An arginine near the end of a target helix is the landmark of this site on a HAD family hydrolase from Labrys. In the starting design, a 63-residue minibinder, one helix surrounded that arginine while a second ran across neighbouring loops toward the target's C-terminus. Every structure and binding effect described here was computed, and none was measured.

Target sequence: MKLVLFDVDGTLLDSQHLIHACLVETFRGMGRPPLPRAEMLSIVGLSLVPAIQRLFGDDTSADDIDKAAAFYRDAFLARVNDPAFAPPLFPGAAEAVAELRRRDDVILGLATGKSRRGVDRILESFGWEGLFATIQTADTAPSKPDPGMIVQGAGEVGLRPEDAIMIGDTSFDILMGRRAGARTIGVSWGNHPVSELTEAGADHIIDDFAQLLPLVEAFKVTEPQ

Starting design: MTLEEAQELYRETFEPRREANRIVREFEDAHGIYTPEARALRKAAFEVQKRFIAAIRLLRALQ

This is the structural model for those sequences.
């Protein structure tokens, strides 16, 4: 049995427009000019508090972190039901999820910096209820690149971290997977450039979801007796 | 529960899960992945998968 763990934002879900808009409002609410788009999006994949800490600086007070998080959450809530900000799936994402779910040797999971409530909205939007046997979120696990999401996710399905494949678009995903002893697959279309994924030590990088199934098939694990 | 009992549960749940996956695959290939029927078949397959995962967890804990 293999555990295939997906990141959501920047991997399955093309959420850059929504996240960027929320970050702009967060900087405005804090009375600060927004950073360049690429710099603001570089934190996608982290949990909200560590992400804000990284953007605002390590010396930012706990009160300012809490204030910025509140602005982000309010900006998100204002947009979550607005069709102009509804994020689509990346091309091939739905097909890859469906194909992998139907394999006898695969269990699916999610490992994401989103809240559980944010994940549940996505599952409902795409008819994905019941596709993911384990869902690791910011609510229940340490932020990436801590290996905790993979360790907990594998444990929930009776597997080891070494039986897992982590699929993500950022160095946070790749480092998390490597620290857990999982196989790592970077996607080239997300928030971090391929050079950062390679530098983090990704085992594979794909340019299209059609390349994913052969890599999952080639990954060999020890079967239960 | 013994290791033998856990192995039996694994064997008993393996084929039902394979069959559930086959049913979903054949329906989705013929009718698409975004139909209410495909969604219902995936939910039913997930209930079968829960029993199989419970068997894996037991088997791993006893080895």
């Amino acid at each position: 049995m293999k555990l295939v763990l997906f990141d959501v934002d920047g991997t399955l879900l093309d959420s850059q427009h929504l996240i960027h808009a929320c970050l702009v409002e967060t900087f405005r609410g804090m009375g600060r000019p927004p950073l360049p788009r690429a710099e603001m999006l570089s934190i996608v994949g982290l949990s909200l508090v560590p992400a804000i800490q990284r953007l605002f600086g390590d010396d930012t007070s706990a009160d300012d972190i809490d204030k910025a998080a509140a602005f982000y959450r309010d900006a998100f809530l204002a947009r979550v039901n607005d069709p102009a900000f509804a994020p689509p799936l990346f091309p091939g994402a739905a097909e890859a999820v469906a194909e992998l779910r139907r394999r006898d040797d695969v269990i699916l999971g999610l490992a994401t910096g989103k809240s559980r409530r944010g994940v549940d909205r996505i599952l409902e939007s795409f008819g994905w209820e019941g596709l993911f046997a384990t869902i690791q979120t910011a609510d229940t696990a340490p932020s990436k690149p801590d290996p905790g999401m993979i360790v907990q996710g594998a444990g929930e399905v009776g597997l080891r971290p070494e039986d897992a494949i982590m699929i993500g678009d950022t160095s946070f995903d790749i480092l998390m997977g490597r620290r857990a002893g999982a196989r790592t697959i970077g996607v080239s279309w997300g928030n971090h450039p391929v050079s950062e994924l390679t530098e983090a030590g990704a085992d594979h990088i794909i340019d299209d979801f059609a390349q994913l199934l052969p890599l999952v098939e080639a990954f060999k694990v020890t079967e239960p007796q | 529960m013994t290791l033998e009992e856990a192995q039996e549960l694994y064997r008993e749940t393996f084929e039902p899960r394979r069959e559930a996956n086959r049913i979903v695959r054949e329906f989705e290939d013929a009718h698409g992945i975004y139909t209410p029927e495909a969604r219902a078949l995936r939910k039913a397959a997930f209930e079968v998968q829960k029993r199989f995962i419970a068997a894996i967890r037991l088997l791993r804990a006893l080895q």

The first step was R17K+R57K. Binder Arg17, in the first helix, hydrogen-bonded to the backbone of target Asp104 and Val106; Arg57, in the second, did so to Glu156. Predicted affinity improved over the starting design, and both mutations were kept. Lys17 retained only the Asp104 bond and Lys57 simply rested on Glu156, but binder Asn21 and Arg60 gained backbone bonds. The slimmer lysines may have let the helices settle better.

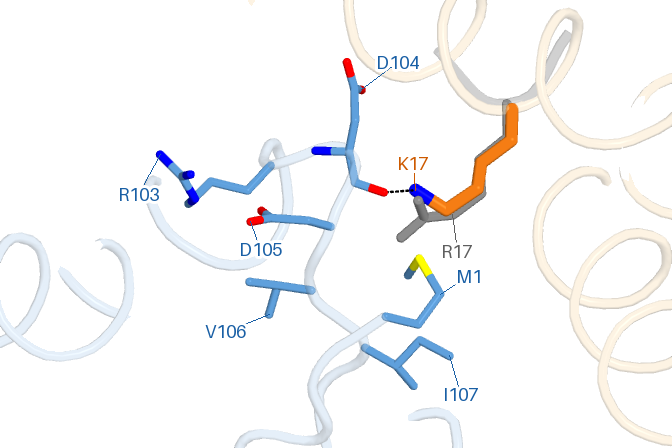
R17K near target Asp104 and Val106, with the old side chain gray, the new one orange and target residues blue. These views use one predicted model apiece and draw its polar contacts as dashes; the discussion ignores those that don't recur across predictions.

Next came N21Q+I56L+K57Y. Binder Asn21 bonded to target Arg103 and Asp104, while Ile56 lay on Gly158 and Lys57 on Glu156. In prediction, this binder fell far short of the best design so far and was set aside. It had no reliable docked position. Lengthening the amide may have spoiled closely fitted hydrogen bonds, though either other change could be responsible.

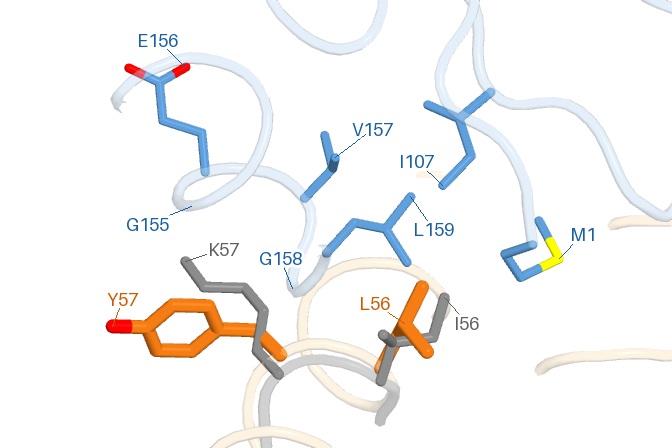
I56L+K57Y beside target Glu156, Val157 and Gly158.

E28W+I53D+L59F replaced binder Glu28, salt-bridged to target Arg101 and Arg102; Ile53, seated on Ile107 and Val157; and Leu59, on Pro224. The variant was expected to bind far less avidly than the best design so far. No dependable complex emerged. Losing an ion pair and pressing a carboxylate against hydrophobic residues were both plausible costs.

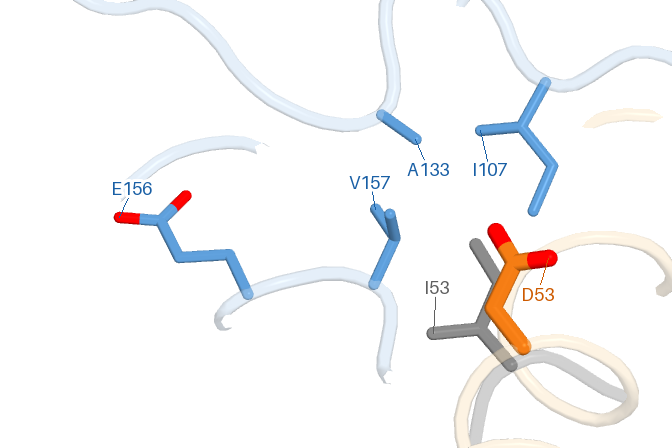
I53D near target Ile107 and Val157, with the variant laid onto the earlier design's pose.

E28T+F46Y+Q49I altered the same glutamate and two second-helix residues: Phe46, lying on target Gly130, Phe132 and Ala133, and Gln49, which grazed Val106, Ile107 and Ala133. The predicted effect was much weaker binding. Again the placement was uncertain. Threonine could not supply the salt bridges, and tyrosine's hydroxyl may have lacked room.

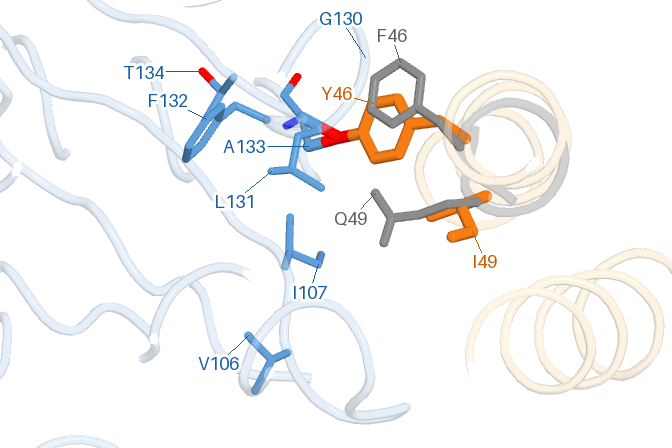
F46Y+Q49I near target Ile107, Gly130 and Ala133.

In R18K+K43L, binder Arg18 had rested on target Asp104, and Lys43 had only brushed Glu129. The variant was predicted to bind better and became the best design so far. Lys18 stayed on Asp104, while Leu43 settled against Glu129. Leucine favors helices and can cover a glutamate's methylene groups, which might explain the gain, although neither mutation was tried alone.

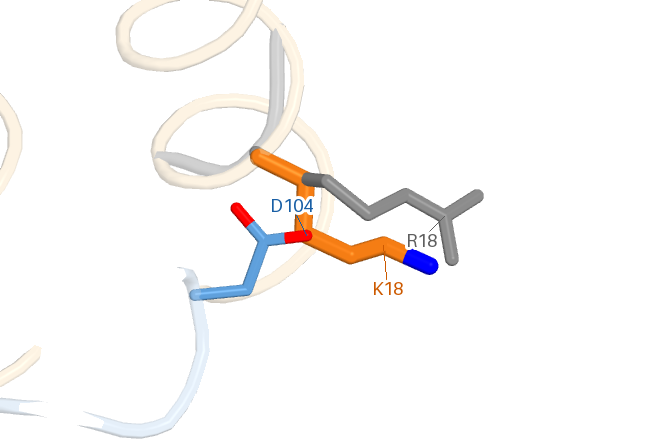
R18K beside target Asp104.

Q7R+I33F+F52W enlarged binder Gln7, on target Gln225; Ile33, in the connecting loop, on Ala94 and Ala98; and Phe52, on Met1. Computed affinity diminished, so none was adopted. Arg7 bonded to the Gln225 backbone, Trp52 also reached Ile107, and Phe33 traded Ala94 for Leu131. Binder Asn21 and Arg42 lost packing, suggesting that the added bulk displaced neighbours.

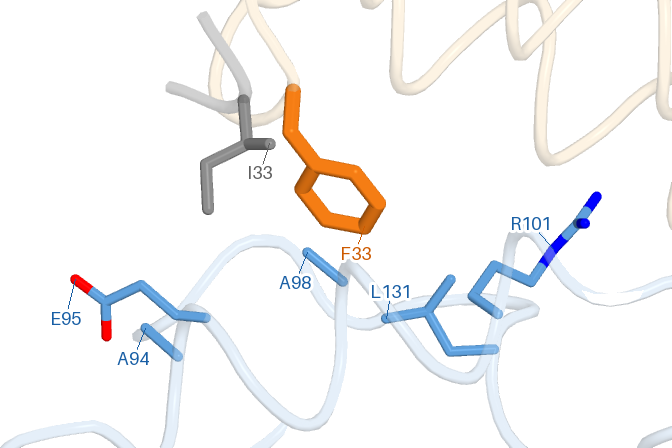
I33F among target Ala94, Ala98 and Leu131.

Q7R+F46L paired the change beside target Gln225 with replacement of the ring covering Gly130, Phe132 and Ala133. The modelled binder badly underperformed the best design so far. Arg7 again bonded to the backbone, while Leu46 lost Phe132. A flat ring probably covered this stretch of loop better than a branched chain.

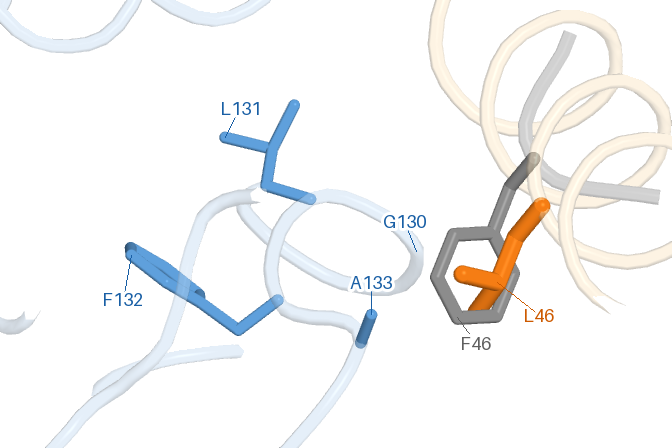
F46L against target Gly130, Phe132 and Ala133.

R25Q+D29S+R60K changed binder Arg25 and Asp29, both engaging target Arg102, and Arg60, which bonded to the Gly158 backbone and paired with Asp163. This binder was predicted to hold the target far less avidly. Gln25 lost its backbone bond, Ser29 made no lasting contact, and Lys60 bonded to the Leu159 backbone but missed Asp163. Weakening charge pairing at both ends of the interface probably hurt.

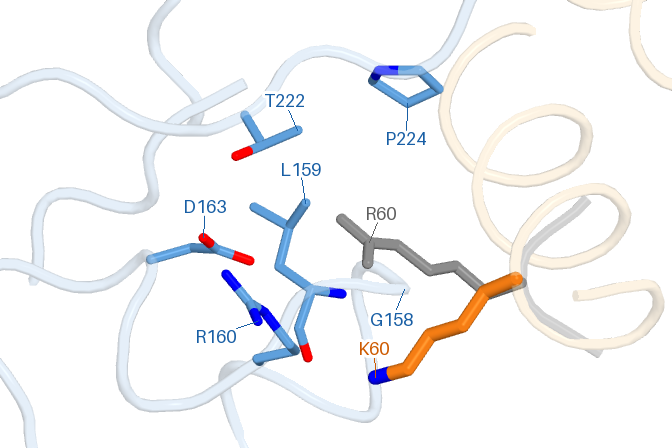
R60K near target Gly158, Leu159 and Asp163.

R25H+Y34K+F52H replaced binder residues touching target Arg102, Ala94 and Met1, respectively. Predicted binding became much weaker. His25 lay on Arg101 and Arg102, Lys34 reached the Ser125 backbone, and His52 left Met1. Binder Asn21 also lost Asp104. The new polar contacts apparently could not repay the lost hydrophobic cover and hydrogen bonds.

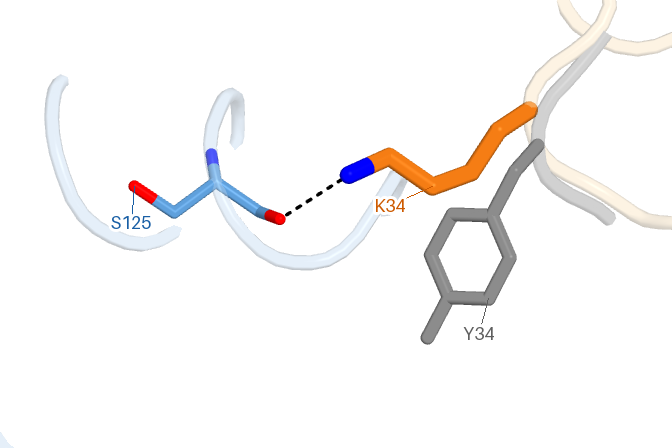
Y34K near target Ser125, with the old binder laid onto the new pose.

Q7R+A20S+F27Y involved only first-helix residues: Gln7 rested on target Gln225, whereas Ala20 and Phe27 had no consistent partner. The variant, with better predicted binding, became the best design so far. Arg7 added its backbone bond and binder Val24 touched Arg102, but Ser20 and Tyr27 remained unengaged. Since Q7R had also appeared in poorer variants, the contacts did not settle which mutation helped.

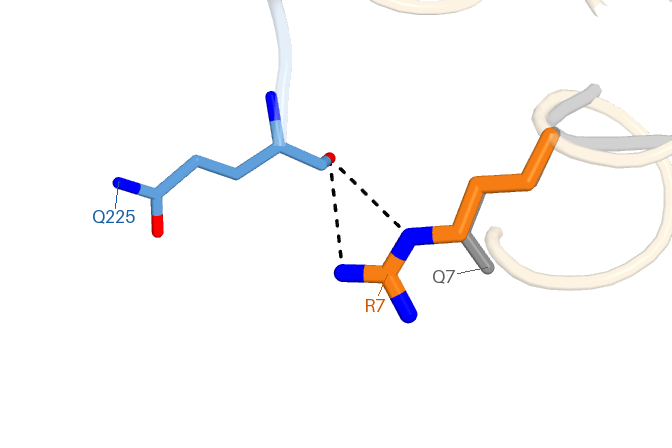
Q7R beside target Gln225.

K18H+R60M exchanged binder Lys18, on target Asp104, and Arg60, which engaged Gly158, Asp163 and Pro224. Predicted affinity fell below that of the best design so far. His18 gained a hydrogen bond to Asp104, but Met60 merely skimmed Gly158 and Arg160. The Asp163 salt bridge seemed worth more than relief from the like charge of target Arg160.

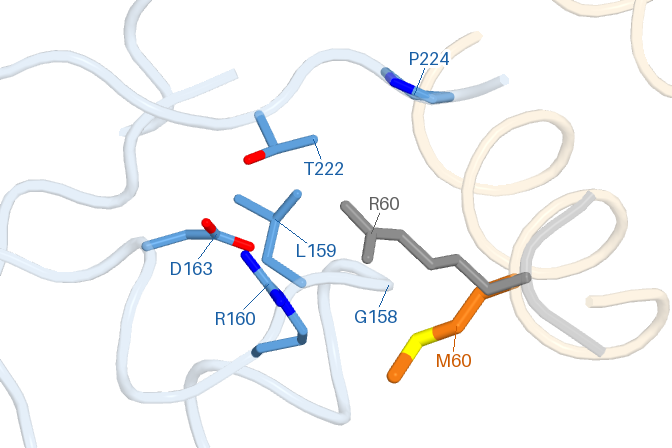
R60M near target Gly158, Arg160 and Asp163.

K18R+Q49M+F52L changed binder Lys18 on target Asp104, the loosely engaged Gln49 near Ile107, and Phe52 on Met1. The binder underperformed in prediction and was not retained. Arg18 formed a salt bridge, Met49 stayed marginal and Leu52 kept Met1. Binder Val24 and Ile33 lost contacts while others gained them, leaving no clear explanation.

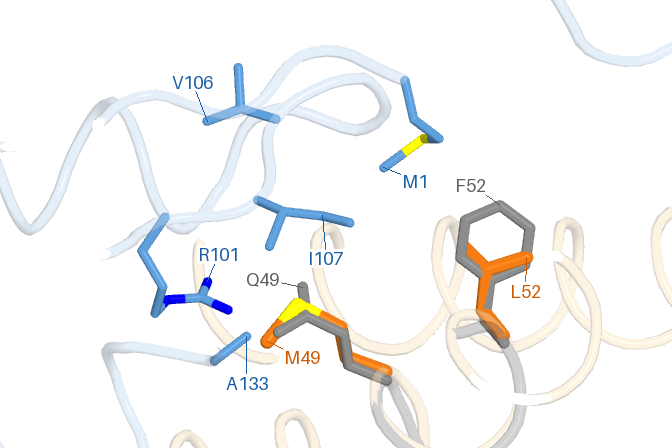
Q49M+F52L near target Met1, Ile107 and Ala133.

F14Y+E28Q made two small chemical changes, to binder Phe14 on target Asp104 and to Glu28, paired with Arg102. The variant was expected to bind far less avidly than the best design so far. Both new residues only grazed their partners. Glutamine keeps glutamate's shape without its charge, and every variant replacing Glu28 had fared very poorly, pointing to the salt bridge, though never in isolation.

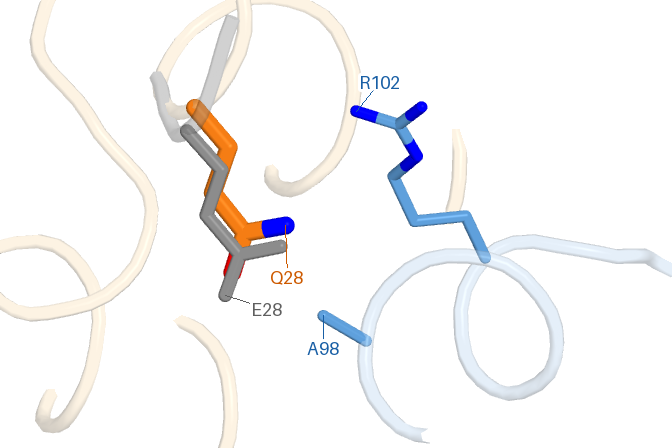
E28Q beside target Ala98 and Arg102.

F14I+R60E removed the binder's ring from target Asp104 and reversed the charge facing Asp163 and Arg160. The predicted effect was weaker binding. Ile14 lost touch with the target, and Glu60 only lay on Gly158, forming no bridge to Arg160. As with lysine and methionine, the position appeared to miss arginine's link to Asp163.

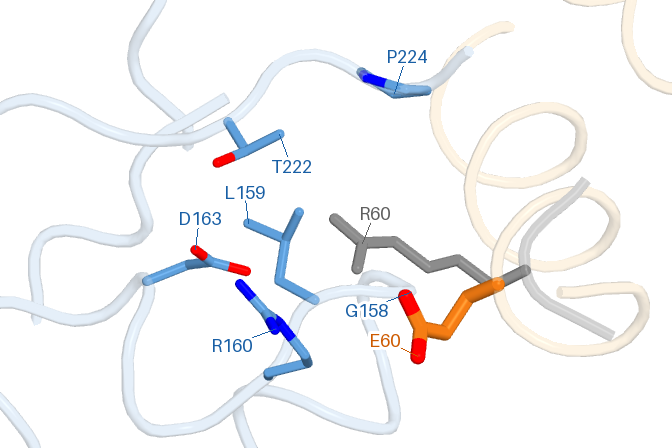
R60E near target Gly158, Arg160 and Asp163.

N21R+A45L+F46G replaced binder Asn21, now bonded to target Arg101, Arg103 and Asp104; Ala45, just reaching Arg101; and Phe46, on Gly130 and Ala133. The variant was dropped, with far worse predicted binding. It found no trustworthy position. Arginine probably fitted poorly among the target's arginines, while glycine removed the ring and may have loosened the helix.

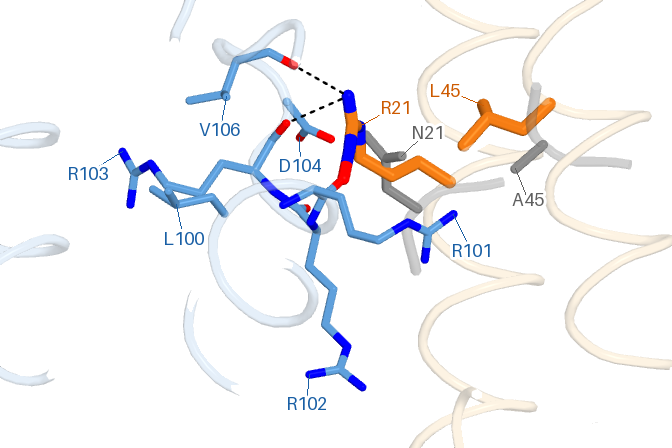
N21R+A45L near target Arg101, Arg102 and Asp104.

F46L+F52L shrank the binder's rings on target Gly130 and Ala133 and on Met1. Computed affinity diminished sharply. Leu52 still touched Met1, but Leu46 held only Gly130. F52L had earlier accompanied a milder decline, whereas both F46L variants fell far, making position 46 the likelier cause.

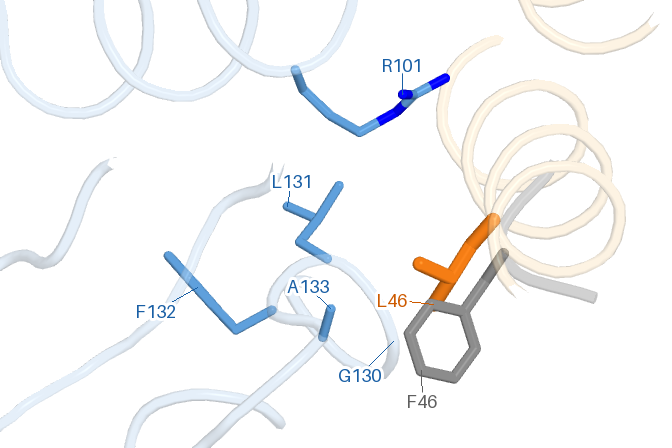
F46L beside target Gly130 and Ala133.

N21Y+Q63A changed the binder asparagine bonded to target Arg101, Arg103 and Asp104, and the terminal glutamine bonded to the Gln225 backbone. The modelled binder greatly underperformed the best design so far. Tyr21 scarcely reached Arg101, and Ala63 scarcely reached Gln225. Like glutamine and arginine, tyrosine was probably too long to reproduce asparagine's close hydrogen bonding.

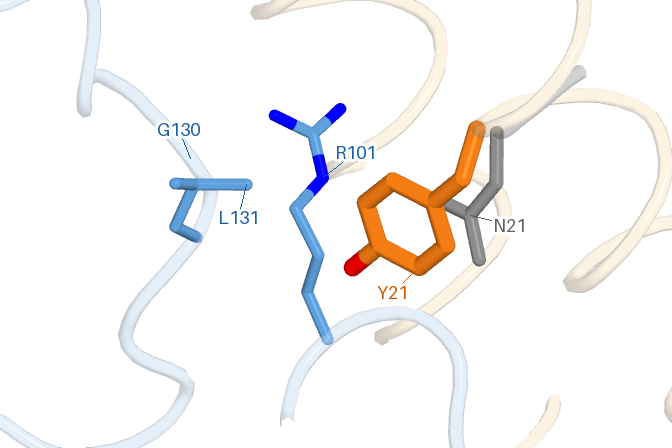
N21Y near target Arg101 and Leu131, with the old binder laid onto the new pose.

L43F+A45I enlarged binder Leu43, on target Glu129, and Ala45, at the edge of Arg101. This binder was predicted to bind less avidly and was set aside. Phe43 only brushed Glu129, and Ile45 came no more into play than alanine had. Leucine apparently fitted better, and β-branched isoleucine may also have strained the helix.

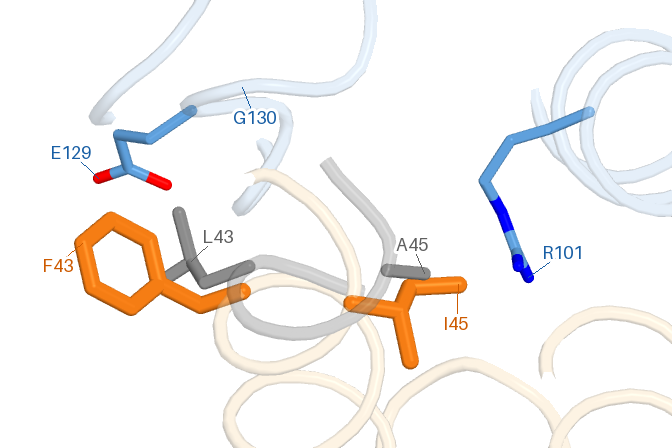
L43F+A45I near target Arg101 and Glu129.

The best design overall carried Q7R+R17K+R18K+A20S+F27Y+K43L+R57K. It had a confidently modelled interface and was predicted to bind far better than the starting design.

Final design: MTLEEARELYRETFEPKKESNRIVREYEDAHGIYTPEARALRLAAFEVQKRFIAAIKLLRALQ

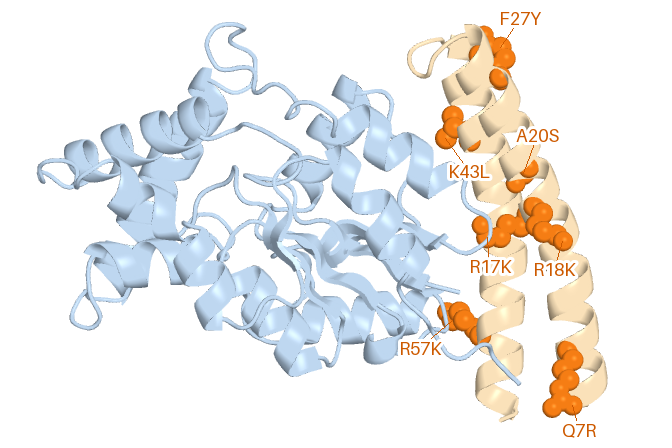
The whole final complex, with the target pale blue, the binder pale orange and side chains that differ from the start as orange spheres.

Although mutations always came in groups, the predictions favored a consistent arrangement. On the binder's first helix, they favored acidic Glu28 and Asp29 facing target Arg102, and compact Asn21 bonding to Arg101, Arg103 and Asp104. On the second, they favored Phe46 over target Gly130 and Ala133, hydrophobic Ile53 on Ile107 and Val157, Phe52 on Met1, and Arg60 reaching Asp163. Lysines at binder positions 17, 18 and 57, leucine at 43 and arginine at 7 belonged to favored combinations, with individual credit uncertain.

The predictions argued against neutralizing the binder's acids, lengthening residue 21, replacing Phe46 or Arg60, and adding bulk at 33, 43 or 45. An extra hydrogen bond or salt bridge did not reliably improve predicted binding when the contacts around it were disturbed.